Designing a minibinder for an Enterococcus GRAM domain-containing protein

The target is a GRAM domain-containing protein from Enterococcus, possibly just one domain of it.

Target sequence: MFLLNKKTFQALAAPYLTEGAVIGYAKWQSFNAITSRTLLVLDDQQLTILALNLFSTKVLQHKSVPLAELKKQHKDPVVGMLVPIRFTYKGETYRFQMQRVILPLGDWQKTFLARWQAW

The starting binder has 64 residues and meets the target with two helices: SDEAQDELERIIIRASYNTAESIVESIFRAKGKDGEEHERLRKYYIKKLSVKLEDLAVSIVKDL

Structure prediction before any mutation:
Amino acid sequence: MFLLNKKTFQALAAPYLTEGAVIGYAKWQSFNAITSRTLLVLDDQQLTILALNLFSTKVLQHKSVPLAELKKQHKDPVVGMLVPIRFTYKGETYRFQMQRVILPLGDWQKTFLARWQAW
Amino acid sequence: SDEAQDELERIIIRASYNTAESIVESIFRAKGKDGEEHERLRKYYIKKLSVKLEDLAVSIVKDL
């Protein structure tokens, strides 16, 4: 049994969800990230980064990045279970890693990655 | 309690970072890469190892 589950993550993300948004869990790897554990919420207009506490029970900070201002890094090596998500926004580089599968989250990671890669 | 959980989180985060820093700095020194020109790479690995130590500690909490 995990402390984290789909229902808990859904509740944490709920204030930031728009119609058709998808949610993914990622490890935030940028130098100045306040935490490593994040939920990424992607809709038609923006990517929202939700920084979670250690036990993933609350959102410590949120940041919305408009897709129009986001410069995605392509050429992702899609080998293994970890997929890098990298982009720049206002001169700052953002780096995340997503597992392709997190069983308690069902198809969340797959759906998020498909949409991120198609964008 | 919330106060006890918050204190446990702080302890795990601090201990994980300190341990990761010690290990990575020792590795870089042993490889002769302890100069300023490697600082960015050193910080990257400190963060990466710290997060893995945190994940392991959280799994212990879940097991108990």

The site combines the target's loop residues F2, L3, F31, S36, N53, L54 and F55 with the positively charged strand residues K27 and R37. All structures and binding effects here are computed estimates that only experiments could confirm.

Each variant is built on the best design so far and compared with it. Substitutions are always in the binder.

1. What does E21->R, in the first helix, do? Prediction: affinity is about the same. Neither glutamate nor arginine makes steady contact with the target, which probably explains why reversing the charge matters so little. E21 stays.

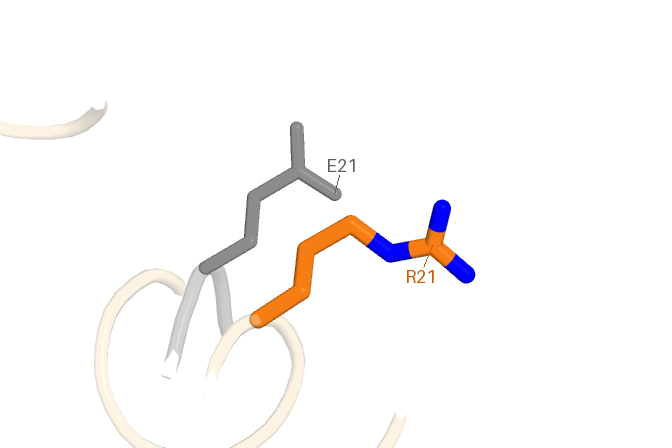
E21->R has no target residue near enough to draw; close-ups show old side chains in gray, new ones in orange and target residues in blue. Here and below, any dashes link polar atoms that lie close in one sampled model; some don't hold up in repeat predictions, and the text doesn't count them.

2. How do K47->L and V51->W, in the second helix, fare together? Prediction: the pair is expected to boost binding. K47 only grazes the target, whereas leucine packs against its Q29, S30 and F31. Tryptophan keeps valine's contacts with target K27 and S36 and also reaches Q29 and Q97. Binder Y17 and I46 now touch target F31, and binder E54 trades a salt bridge with target R37 for a hydrogen bond to S36. Broader packing plausibly explains the gain, and both substitutions are carried forward.

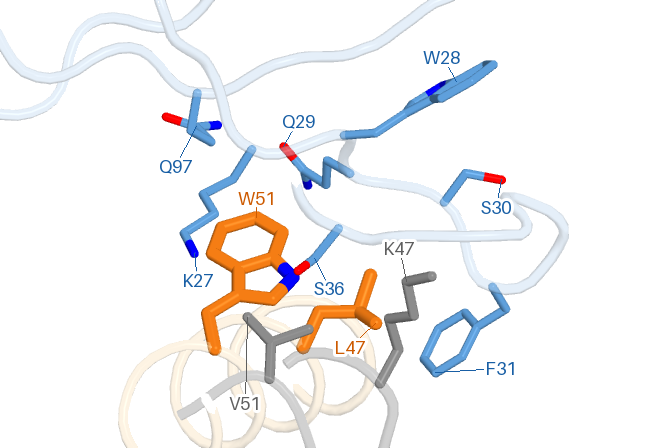
K47->L and V51->W with target K27, W28, Q29, S30, F31, S36 and Q97.

3. What follows from D6->R, in the first helix? Prediction: computed affinity is much lower. Aspartate lies at the edge of contact with target K58, and with arginine the binder has no reliable placement. Repulsion between two positive side chains is a possible cause. D6 stays.

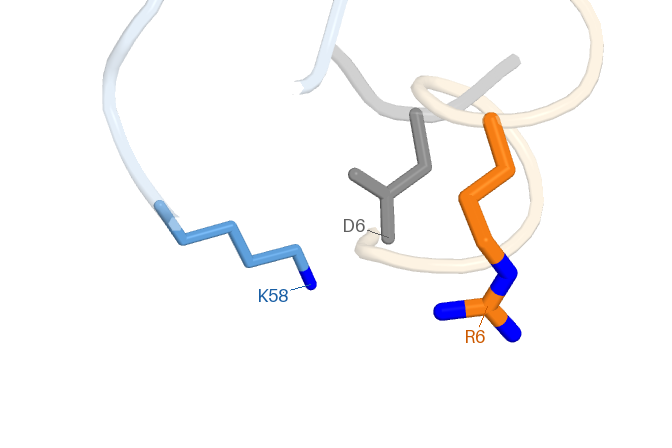
D6->R beside target K58.

4. What about E9->P with D55->S, one in each helix? Prediction: together they are expected to diminish binding sharply. E9 hydrogen-bonds to target N53 and the backbone of F55, while D55 forms salt bridges with target K27 and R37. Proline cannot make glutamate's bonds and tends to disrupt helices, and serine has no charge. No trustworthy binding arrangement emerges, and neither is kept.

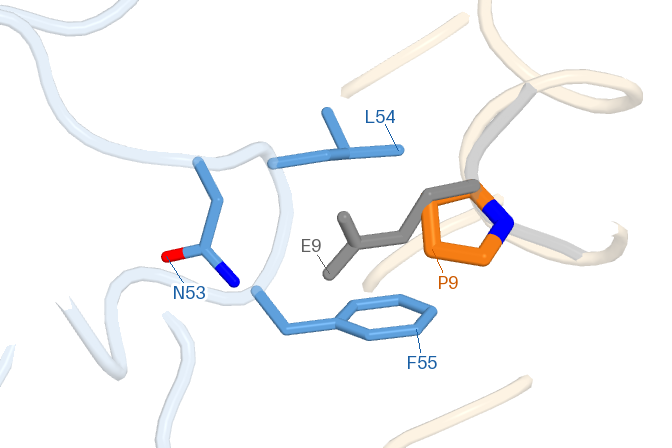
E9->P with target N53, L54 and F55, the variant overlaid on the earlier design's pose.

5. How does D55->Q fare alone? Prediction: modelled affinity falls steeply. Glutamine is polar but neutral, so it cannot replace aspartate's salt bridges to target K27 and R37, and the binder's position becomes uncertain. This suggests that the negative charge is an anchor. D55 stays.

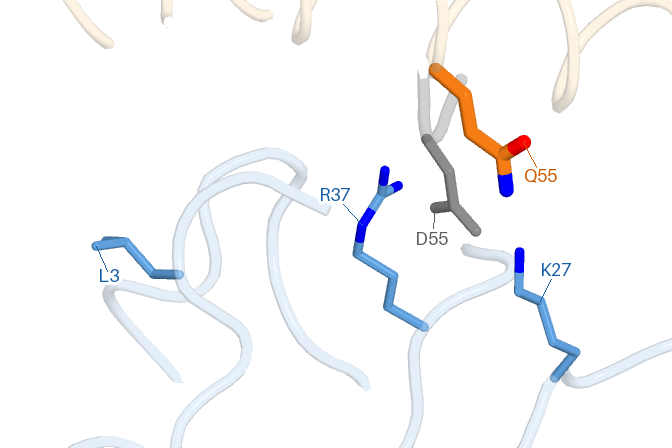
D55->Q with target L3, K27 and R37.

6. What is the effect of V61->I, near the end of the second helix? Prediction: it is predicted to diminish binding. Both side chains rest against target F55, so the contacts offer no clear explanation. V61 is retained.

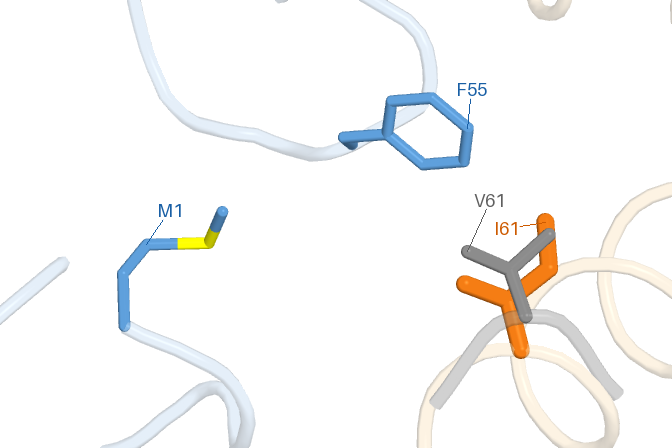
V61->I with target M1 and F55.

7. What happens with E9->F? Prediction: expected affinity is far lower. Glutamate both packs along target N53, L54 and F55 and hydrogen-bonds to that loop. Phenylalanine offers a greasy surface but no hydrogen bonds, and the complex cannot be modelled with confidence. Lost polar contacts or added bulk could be responsible. E9 stays.

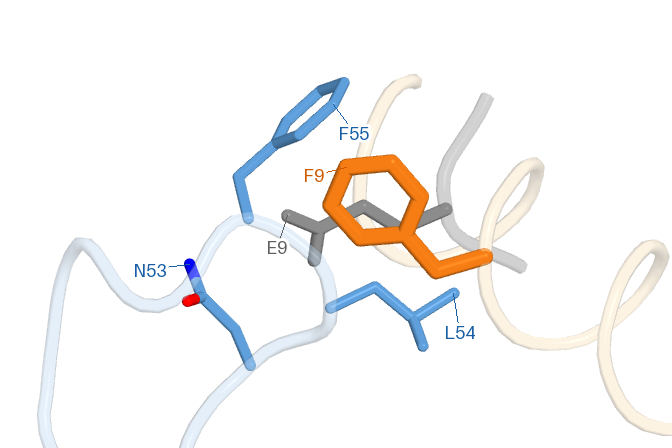
E9->F with target N53, L54 and F55.

8. How do L41->K and K48->R, in the second helix, compare? Prediction: computed affinity is higher. Position 41 has no steady target contact with either residue. At 48, lysine merely brushes target L82, while the longer arginine packs against it, though binder I46 loses touch with target F31. The L82 contact may help, but the two effects cannot be separated. Both substitutions join the best design so far.

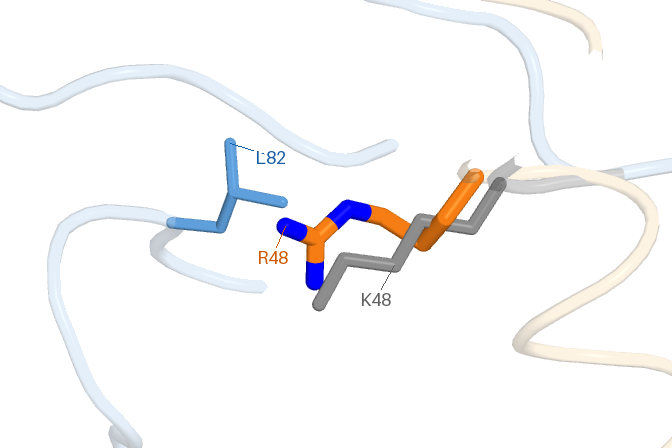
K48->R beside target L82.

9. What comes of E9->I with D55->A? Prediction: a large drop in binding is computed. These nonpolar residues can supply neither E9's hydrogen bonds to target N53 and F55 nor D55's salt bridges to target K27 and R37, and no dependable pose is found. This agrees with the earlier single substitutions at both positions. Neither is adopted.

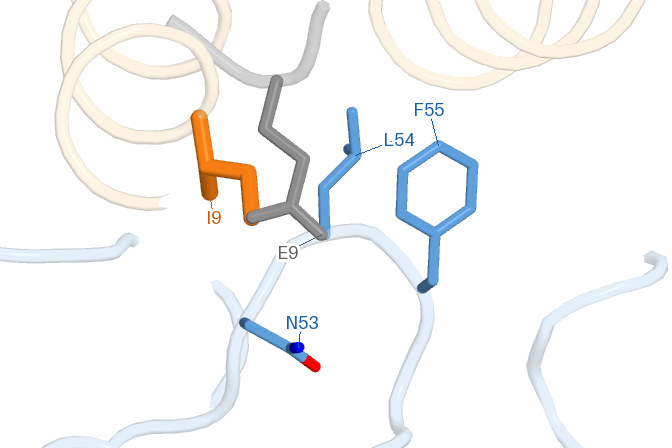
E9->I with target N53, L54 and F55.

10. How does W51->F with L56->K fare? Prediction: modelled affinity is much lower. Tryptophan spans target K27, Q29, S36 and Q97, but phenylalanine lies against A33, T35 and S36 as the binder shifts. Binder I12, Y17 and L47 each lose a contact, although V61 gains target F2. Position 56 has no steady target contact either way. The smaller ring may hold the binder less well, or lysine may disturb its fold. Both are set aside.

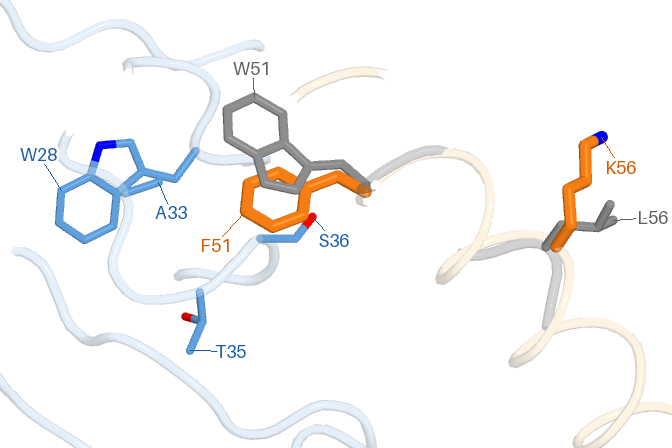
W51->F and L56->K with target W28, A33, T35 and S36, the old binder overlaid on the new pose.

11. What do Y17->L and D55->W do together? Prediction: they are expected to diminish binding greatly. Y17 packs against target F31, and D55 pairs with target K27 and R37; with both replaced, the binder has no convincing placement. Losing the charge at 55 could be enough to explain this, so little is learned about leucine at 17. Neither is kept.

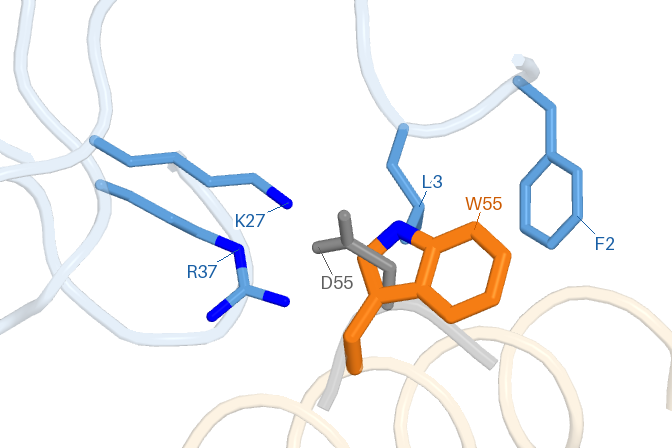
D55->W with target F2, L3, K27 and R37.

12. What about Y17->W with E54->L? Prediction: computed affinity drops sharply. Tryptophan does not keep tyrosine's contact with target F31. The new leucine still touches target L54 but cannot make glutamate's hydrogen bond to S36. Binder I12, L47 and R48 also lose contacts, while V58 gains target L3. Either substitution could be responsible, and both are dropped.

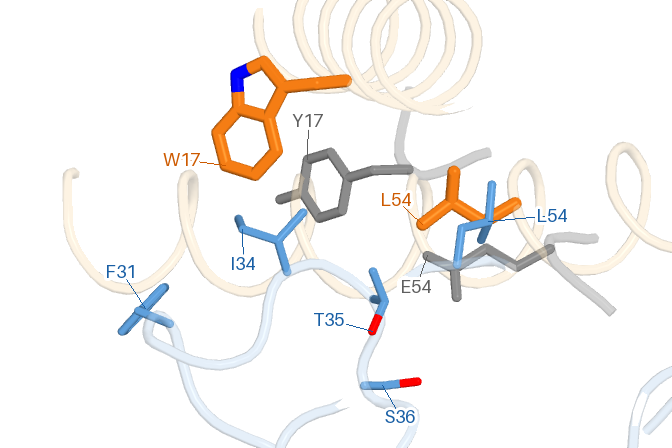
Y17->W and E54->L with target F31, I34, T35, S36 and L54.

13. What does K43->N, in the second helix, do? Prediction: expected binding is essentially unchanged. Asparagine lies against target F31 as lysine does, suggesting that this contact needs neither a long side chain nor a charge. K43 stays.

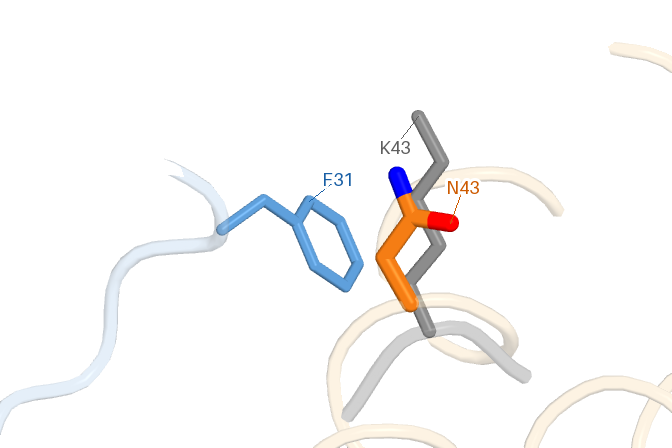
K43->N beside target F31.

14. How do Q5->L and V58->M, one in each helix, fare? Prediction: modelled affinity is far lower. Leucine keeps glutamine's contact with target F55, and methionine adds target L3 to valine's L54 and F55. However, binder D6 loses a salt bridge with target K58, and binder E9 leaves target N53, gaining a hydrogen bond to the backbone of target L54. The new side chains may unsettle these polar contacts. Neither is carried forward.

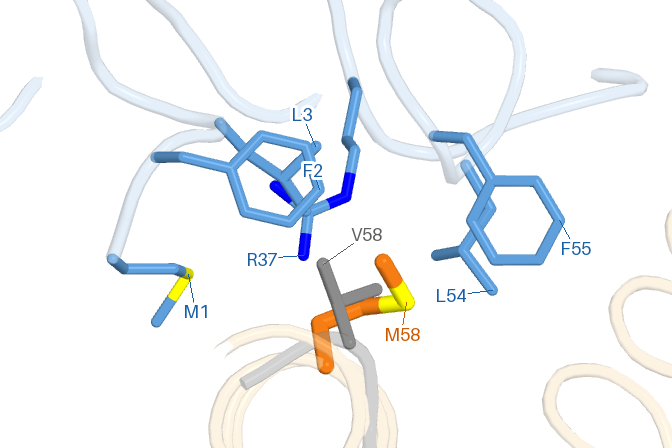
V58->M with target M1, F2, L3, R37, L54 and F55.

15. What is the effect of Y17->R? Prediction: it is expected to boost binding. Arginine packs against target F31, as tyrosine does, and also hydrogen-bonds to its backbone, while binder I46 regains contact with F31. A long, flexible side chain with a hydrogen-donating tip seems to suit this loop. R17 becomes part of the best design so far.

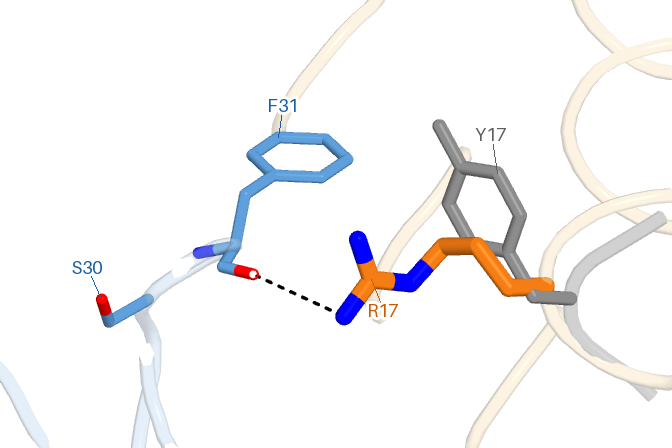
Y17->R with target S30 and F31.

16. What follows from W51->Q with E54->D? Prediction: computed affinity is much lower. Glutamine hydrogen-bonds to target Q29 and the backbone of W28, but of tryptophan's packing partners it retains only S36. The shorter aspartate touches target L54 without bonding to S36, and binder R40 comes close to the like-charged target R95. The new hydrogen bonds apparently cannot offset these costs. Neither is kept.

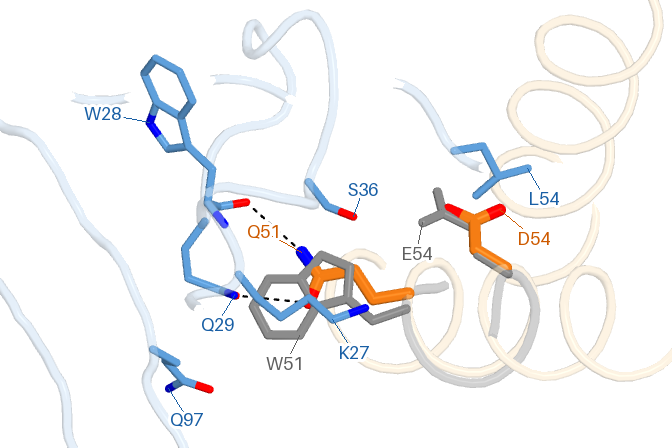
W51->Q and E54->D with target K27, W28, Q29, S36, L54 and Q97.

17. How does I12->F, in the first helix, compare? Prediction: expected affinity is lower. Isoleucine touches target L54 and F55, but phenylalanine touches only L54. Binder Q5 and L8 also lose F55, and E9 trades its hydrogen bond to target N53 for one to the backbone of target L54. The ring may be too bulky for this snug patch. I12 stays.

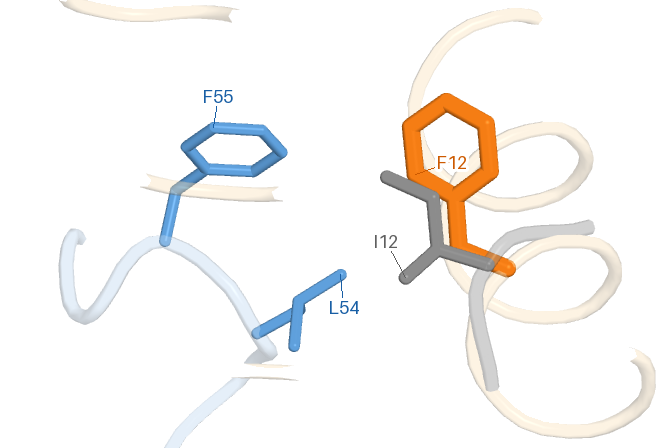
I12->F with target L54 and F55.

18. What happens with W51->R? Prediction: it is predicted to diminish binding severely. Arginine hydrogen-bonds to the backbone of target A33 and packs against T35 and S36, giving up tryptophan's contacts with K27, Q29 and Q97. Binder R17 and I46 lose their packing on target F31, and L47 loses Q29. Tryptophan's broad ring probably supports this whole region, and it is retained.

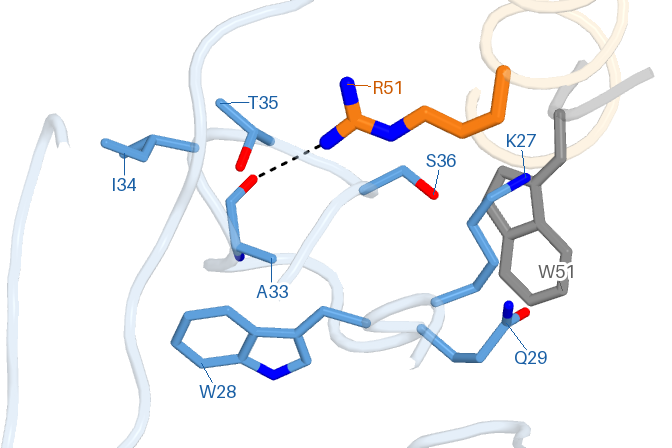
W51->R with target K27, W28, Q29, A33, I34, T35 and S36.

19. What do E54->M and D55->Q do together? Prediction: modelled binding weakens greatly. Methionine cannot reproduce glutamate's hydrogen bond to target S36, glutamine cannot form salt bridges with target K27 and R37, and the binder's placement is unreliable. D55->Q alone has a similar effect, so methionine's share is unknown. Neither is adopted.

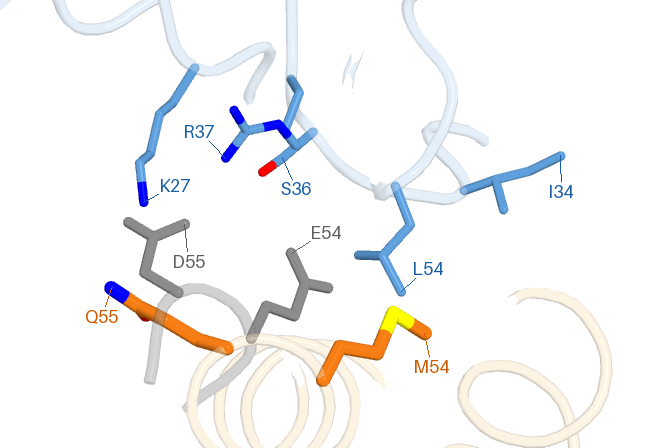
E54->M and D55->Q with target K27, I34, S36, R37 and L54.

The best design overall is variant 15, carrying Y17->R, L41->K, K47->L, K48->R and V51->W. Its interface is modelled with confidence, and its predicted affinity is far higher than the starting binder's.

Final sequence: SDEAQDELERIIIRASRNTAESIVESIFRAKGKDGEEHERKRKYYILRLSWKLEDLAVSIVKDL

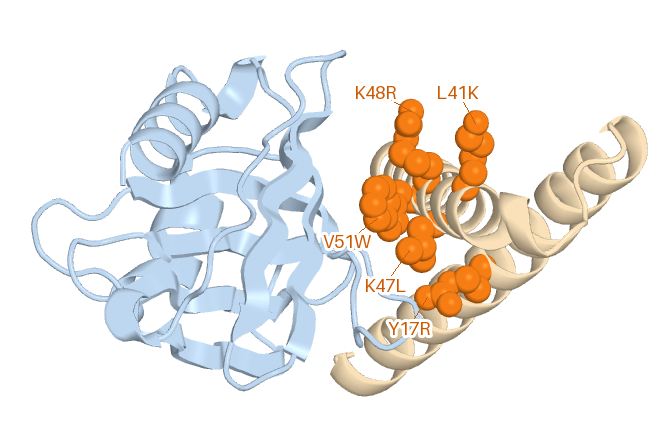
The whole final complex, with the target pale blue, the binder pale orange and side chains that differ from the start as orange spheres.

For this target, the predictions favor a binder with acidic anchors: D55 between target K27 and R37, E9 hydrogen-bonding to the N53 loop, and D6 near K58. They favor tryptophan at binder position 51, spread across target K27, Q29, S36 and Q97, and arginine at 17, gripping target F31. Binder L47 against the F31 loop, R48 against target L82 and E54 bonding to target S36 also belong to the favored arrangement, though none is tested alone.

Around target L54 and F55, the predictions favor the modest hydrophobic side chains of binder I12, V58 and V61, since every variant that enlarges one fares worse. Binder positions 21 and 43 tolerate the changes tried. The things to avoid are neutralizing or reversing the acidic anchors, replacing W51 and crowding the target's L54 and F55.